# Redesigning a minibinder against coatomer subunit epsilon

The starting design was a 76-residue minibinder whose second and third helices lay against a largely helical surface of coatomer subunit epsilon from Prymnesiophyceae.

Target sequence: MKCEALATEALLLVSGIDKQTLPEPYQTMASLRLSQQRPEDAEALLAKALSITESLEGSAQQPSLEMRTALSKLLMEVGMSAEALDLLQELRLEDDESLELWYLVVCAALQSGELEIAQAELEQALQFAQSDACPADEREWLPQLMELQSDVDGASRDQLADGEADEMDSSR

Starting binder: SATPEEFEEAKKEFDESVEKLREERKKATSKDEKIEVLRKGFFVIFKFRQYLVGNDIKDDDIFEELEDTLIEFLSN

Predicted structure:
């Protein structure tokens, strides 16, 4: 099982897929590795899938929005949250009425410790979700966005508490 | 989660999609045509894996089948 999986991974790397500009084989294999509870193997494949996806930006061979969104979720699963955040911010601008993408941006920002980004994006997402411009089916995301507010508030309080301790030590 | 009937229908759709792509692969002659079939194959596998995860299906045999199918497309 483990030896067979390593041979499969080596086949992927040697088969000439690395010489093709195709991110899907790496992304698809990584998703299978996650289902097999092998996140370290998945991380290596996802790093490759991301590199290829970035190289295809703007080309006819660019993966679909759906596949790039799925890639961002997989990146977050393996702890590549900064990379996920960068990708998600681009996708959010591409599909600017998607509250799912906004939700994912906030999640990735939180995981990356980018609390200013998380708060700013969440405020904008909540304002849009409650506006007349928001599609009715997207408003179903409102409860999940509100749950994120508690997470952002908690993270911000933790950071402020650390910052207040640092200010006291700086002898002001 | 999926009922057994919903799963059987989803699996049948997956199997039919893979078989259609095997037929398209036999007809592909140019490099671009072969790459397009490969990209469709990877997508079909990826979407079915998403379905399995979304329905909390933890059947090791099915995930092994998906890996074998992926290797088949990589090897041809």
């Amino acid at each position: 099982m483990k030896c067979e999986a390593l041979a499969t991974e080596a086949l992927l790397l040697v088969s000439g897929i690395d010489k093709q500009t195709l991110p899907e084989p790496y992304q698809t294999m990584a998703s299978l590795r996650l289902s097999q509870q092998r996140p370290e193997d998945a991380e290596a494949l996802l790093a490759k899938a991301l590199s290829i996806t970035e190289s295809l930006e703007g080309s006819a061979q660019q993966p679909s929005l759906e596949m790039r969104t799925a890639l961002s979720k997989l990146l977050m699963e393996v702890g590549m949250s900064a990379e996920a955040l960068d990708l998600l911010q681009e996708l959010r601008l591409e599909d600017d009425e998607s509250l799912e993408l906004w939700y994912l941006v906030v999640c990735a920002a939180l995981q990356s410790g980018e609390l200013e980004i998380a708060q700013a994006e969440l405020e904008q997402a909540l304002q849009f979700a409650q506006s007349d411009a928001c599609p009715a089916d997207e408003r179903e995301w409102l409860p999940q966005l509100m749950e994120l507010q508690s997470d952002v508030d908690g993270a911000s309080r933790d950071q402020l508490a650390d910052g207040e301790a640092d200010e006291m030590d700086s002898s002001r | 989660s999926a009922t057994p009937e919903e799963f059987e229908e989803a699996k049948k759709e997956f199997d039919e999609s893979v078989e259609k792509l095997r037929e398209e692969r036999k007809k592909a002659t140019s490099k671009d045509e072969k790459i397009e079939v490969l990209r469709k194959g990877f997508f079909v596998i990826f979407k079915f894996r998403q379905y399995l995860v979304g329905n909390d299906i933890k059947d090791d045999d099915i995930f092994e089948e998906l890996e074998d199918t992926l290797i088949e497309f990589l090897s041809n």

On binder helix 2, F46 nestled among target Q27, T28, S31, M67, A70 and L74, while R39 and K47 formed salt bridges with target E24 and E66. Helix 3 laid a row of leucines against the target. All structures and binding outcomes here were predictions from a modeled interface, not measurements. Each round altered the best design so far, called the parent sequence.

## Round 1: R49Y

Binder R49, on helix 2, lay against target S31 and L32 and hydrogen-bonded to S35 and the S31 backbone. With tyrosine there, predicted binding was much weaker. No reliable bound arrangement emerged, but a rigid ring may have fitted this polar site poorly.

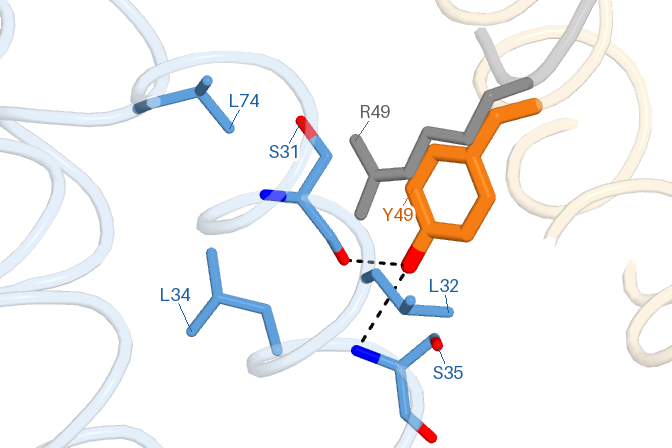
R49Y, with the old side chain gray, the new one orange, and target residues including S31, L32 and S35 blue. In every panel, a dashed line is a polar contact in that particular model; the text goes by what most predictions agree on, which may be fewer bonds.

## Round 2: F42R

Also on helix 2, F42 rested against target E24 and P25, its backbone hydrogen-bonded to T28. Arginine was predicted to be severely damaging. The binder could not be placed with confidence, perhaps because a long, charged side chain was hard to bury beside the proline.

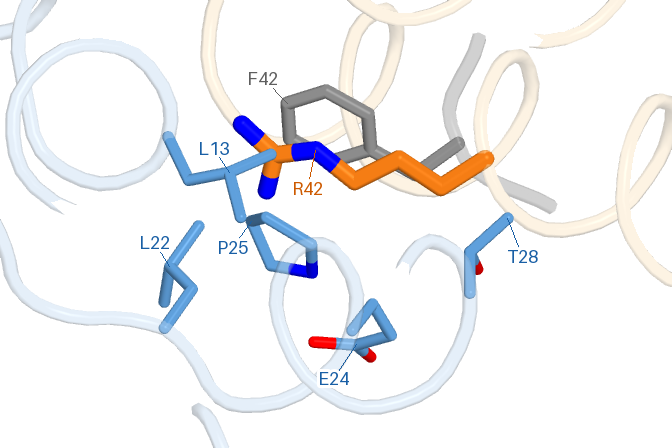
F42R near target E24, P25 and T28.

## Round 3: F42Y

Tyrosine added a hydroxyl to the same ring over target E24 and P25. Predicted binding became stronger, and F42Y entered the parent sequence. Y42 kept the old contacts, while binder K31 and K34 reached target D18 and I17. No new hydrogen bond appeared, so the hydroxyl's role was unclear.

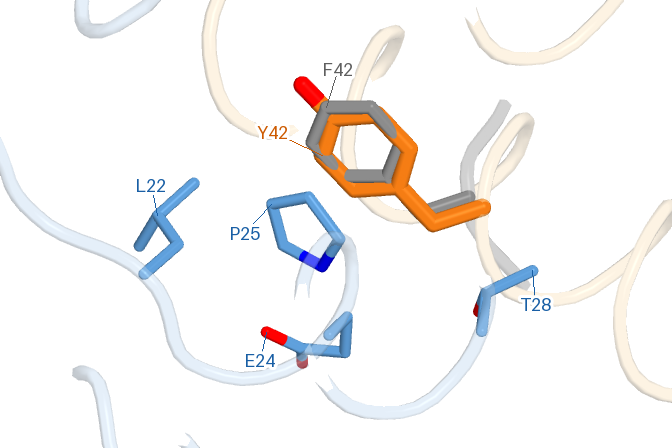
F42Y beside target L22, E24, P25 and T28.

## Round 4: E67I

Binder E67, on helix 3, formed a salt bridge with target R33, hydrogen-bonded to Q36 and touched M29, though it lay near the like-charged E4. Isoleucine weakened predicted binding. The binder shifted, and I67 met target L6 and A7, which probably did not repay the lost polar bonds.

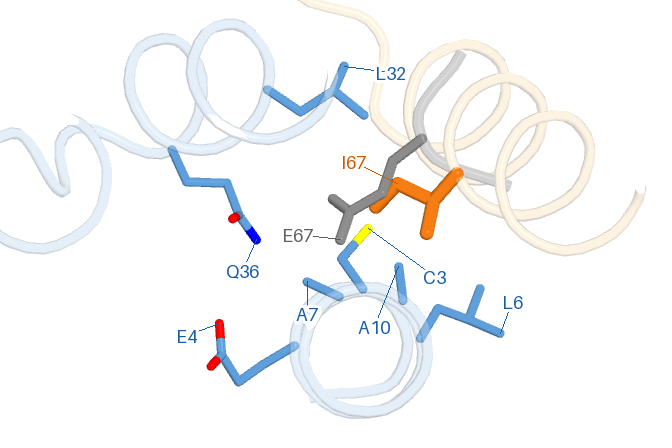
E67I with target E4, L6, A7 and Q36.

## Round 5: L66S

The neighboring binder residue, L66, leaned on target L32. Replacing it with serine was predicted to be highly damaging. S66 made no lasting target contact, and the binder moved. Leucine's nonpolar bulk may have helped hold helix 3 in position.

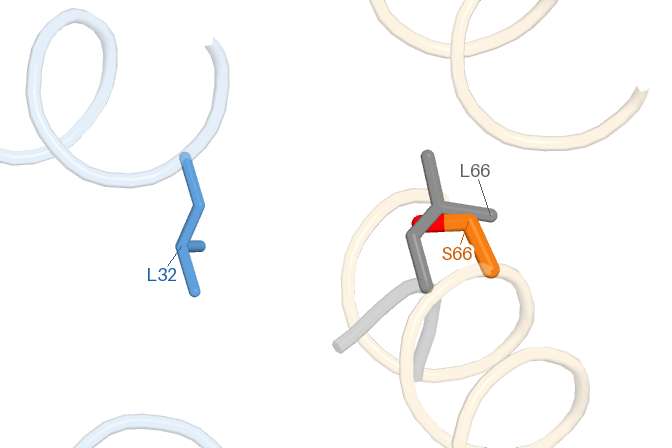
L66S opposite target L32.

## Round 6: Y42T

Threonine replaced the binder ring covering target E24 and P25. Predicted binding was essentially unchanged, and the parent sequence kept Y42. T42 preserved both contacts and the backbone hydrogen bond to target T28, suggesting that a ring was not essential.

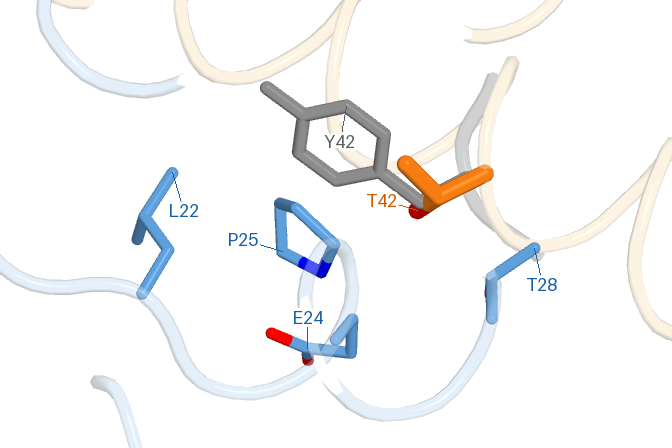
Y42T alongside target E24, P25 and T28.

## Round 7: F43A/L66F/I71L

Binder F43 touched target E66 and M67, while binder L66 and I71 met target L32 and L11, respectively. Together, the substitutions made predicted binding far weaker. A43 retained only target M67, F66 grazed target L32, and L71 moved to target L6. Lost bulk at 43 or poor fit at 66 could have contributed, but no substitution was isolated.

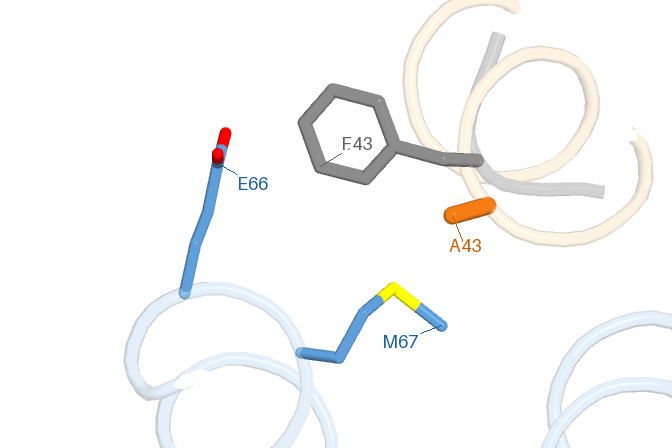
F43A facing target E66 and M67.

## Round 8: R39Q/F63L/L74Q

Binder R39 paired with target E24 and contacted L22 and Q61. Binder F63 touched target S35, and binder L74 lay among target L11, L12, S15 and P25. The combination was predicted to be tolerated, but was not carried forward. Q39 hydrogen-bonded to target E24, L63 still touched target S35, and Q74 bonded to the target backbone at L12 and G16. These hydrogen bonds may have offset the lost salt bridge.

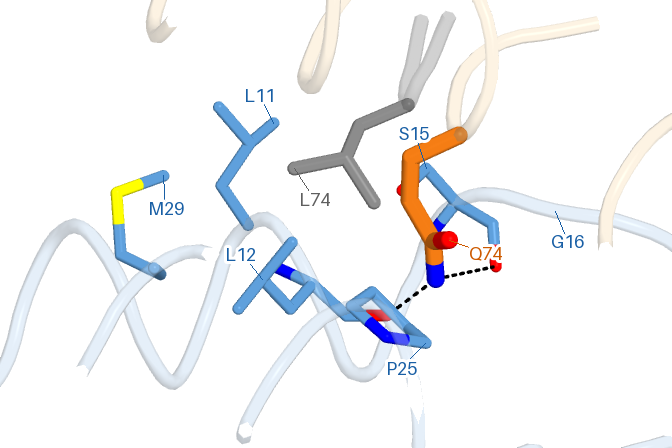
L74Q among target L12, S15, G16 and P25.

## Round 9: L70F

On helix 3, L70 sat against target T28 and M29. Phenylalanine left predicted binding about level, so leucine stayed. The ring also reached target P25 and L32, but contacts with target I17 and D18 disappeared elsewhere, possibly canceling the gain.

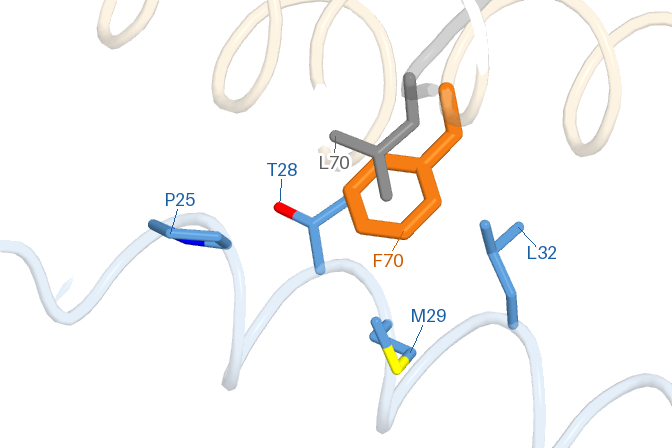
L70F with target P25, T28, M29 and L32.

## Round 10: L70S

The same leucine over target T28 and M29 became a small, polar serine. Much weaker predicted binding followed. S70 only brushed target T28, M29 and L32, suggesting that this patch needed a substantial hydrophobic partner.

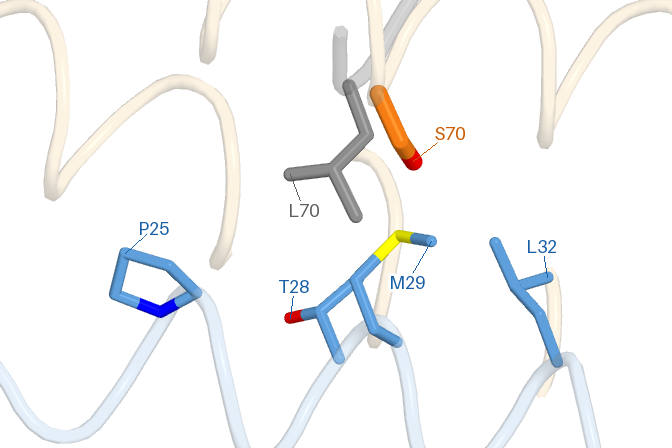
L70S near target T28, M29 and L32.

## Round 11: K31E/E65I/E67I

Binder K31 touched target D18, binder E65 had no stable target partner, and binder E67 bonded to target R33 and Q36. Predicted binding held roughly steady, and the parent sequence was retained. Neither E31 nor I65 engaged the target steadily, while I67 met target C3, L6 and A7 as the binder shifted. The accompanying substitutions apparently offset the cost of E67I, though the contacts did not show how.

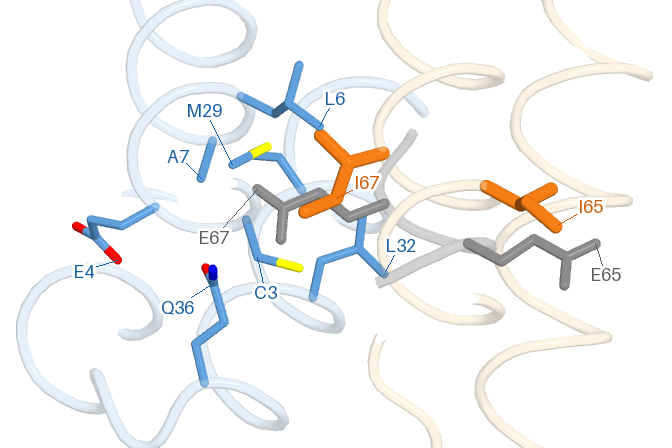
E67I and E65I, with target residues including C3, L6 and A7.

## Round 12: S75E

At the end of helix 3, S75 skimmed target L11. Glutamate was predicted to be tolerated without benefit and was not adopted. It made equally faint contact, consistent with a peripheral position.

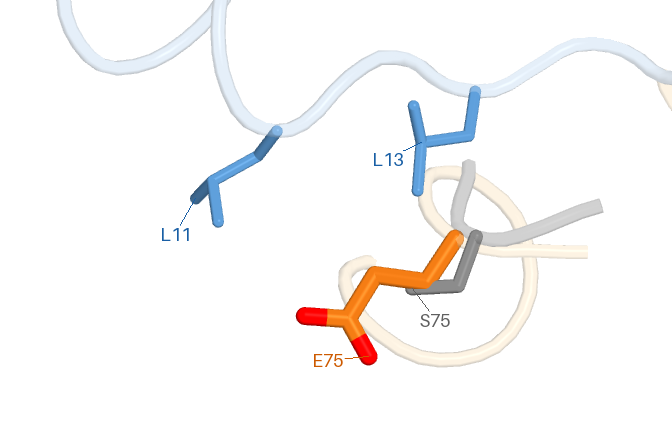
S75E near target L11 and L13.

## Round 13: V53M/L70V/I71V

Binder V53 grazed target S35, binder L70 covered target T28 and M29, and binder I71 touched target L11. This set was predicted to be damaging. M53 remained marginal, V70 kept only target M29, and V71 lost target L11. The shorter valines plausibly loosened helix 3's packing, although the individual effects could not be separated.

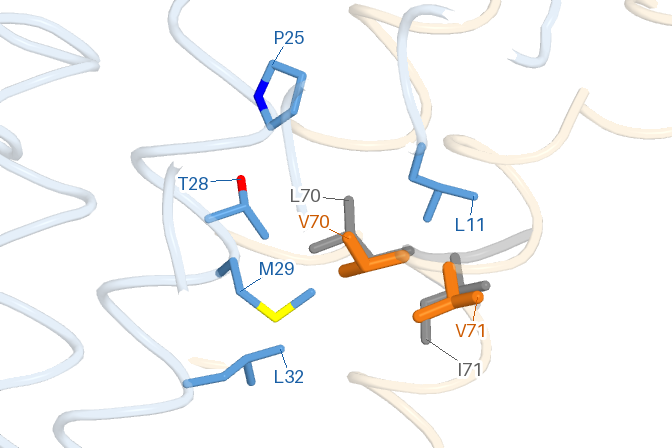
L70V and I71V with target L11, T28 and M29.

## Round 14: R25Y/F43I/R49N

R25, on binder helix 1, lacked a consistent target contact. Binder F43 touched target E66 and M67, and binder R49 engaged target S31, L32 and S35. The substitutions were predicted to be advantageous, and all three joined the parent sequence.

Y25 lightly touched target I17, and I43 lay against target E24 and M67. N49 kept the hydrogen bonds to target S35 and the S31 backbone and added one to the S31 side chain. Elsewhere, binder F63 replaced L66 against target L32. A compact amide may have suited the two serines, but the gain could be credited only to the set.

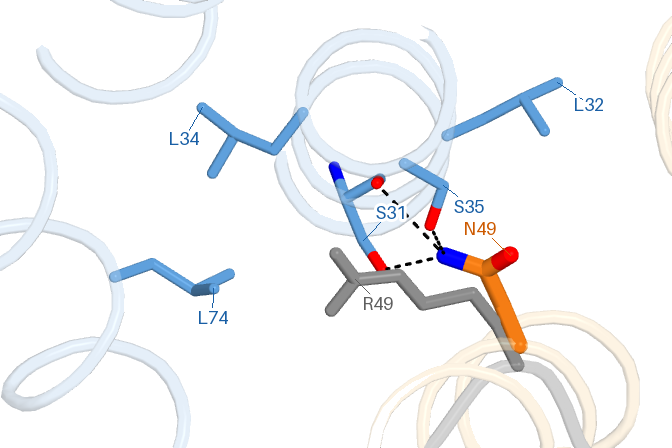
R49N beside target S31, L32 and S35.

## Round 15: Q50N

On helix 2, Q50 hydrogen-bonded to target S31. Shortening it to asparagine made little difference to predicted binding, and Q50 remained. N50 lost the bond, which was perhaps dispensable or balanced by new contacts of binder N49 and V53 with target L32 and S35.

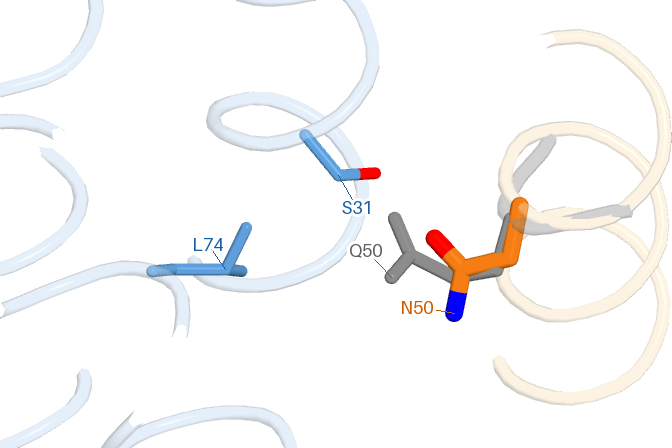
Q50N with target S31 and L74.

## What the target favored

The best design carried R25Y/F42Y/F43I/R49N. Its interface was modeled with confidence, and its predicted binding was much stronger than the starting design's.

Final binder: SATPEEFEEAKKEFDESVEKLREEYKKATSKDEKIEVLRKGYIVIFKFNQYLVGNDIKDDDIFEELEDTLIEFLSN

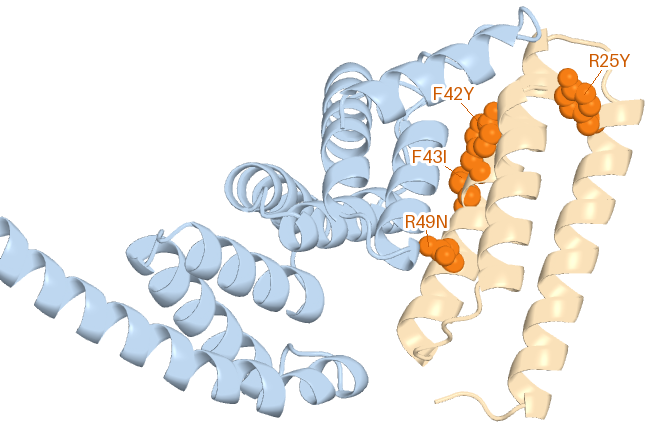
The final complex, with the target pale blue, the binder pale orange and the R25Y/F42Y/F43I/R49N side chains as orange spheres.

On binder helix 2, the predictions favored an uncharged residue at 42 over target P25, with tyrosine and threonine comparable. They also favored I43 and a hydrogen-bonding N49, introduced together with Y25. Binder F46 packed broadly and K47 paired with target E66, although neither was varied.

On helix 3, they favored leucine at 66, leucine or phenylalanine at 70 over target T28 and M29, and, with other positions unchanged, glutamate at 67 facing target R33 and Q36. Binder positions 50 and 75 accepted the changes tried, as did 39, 63 and 74 jointly. The predictions argued against arginine at 42, tyrosine at 49, and serine in place of leucine at 66 or 70.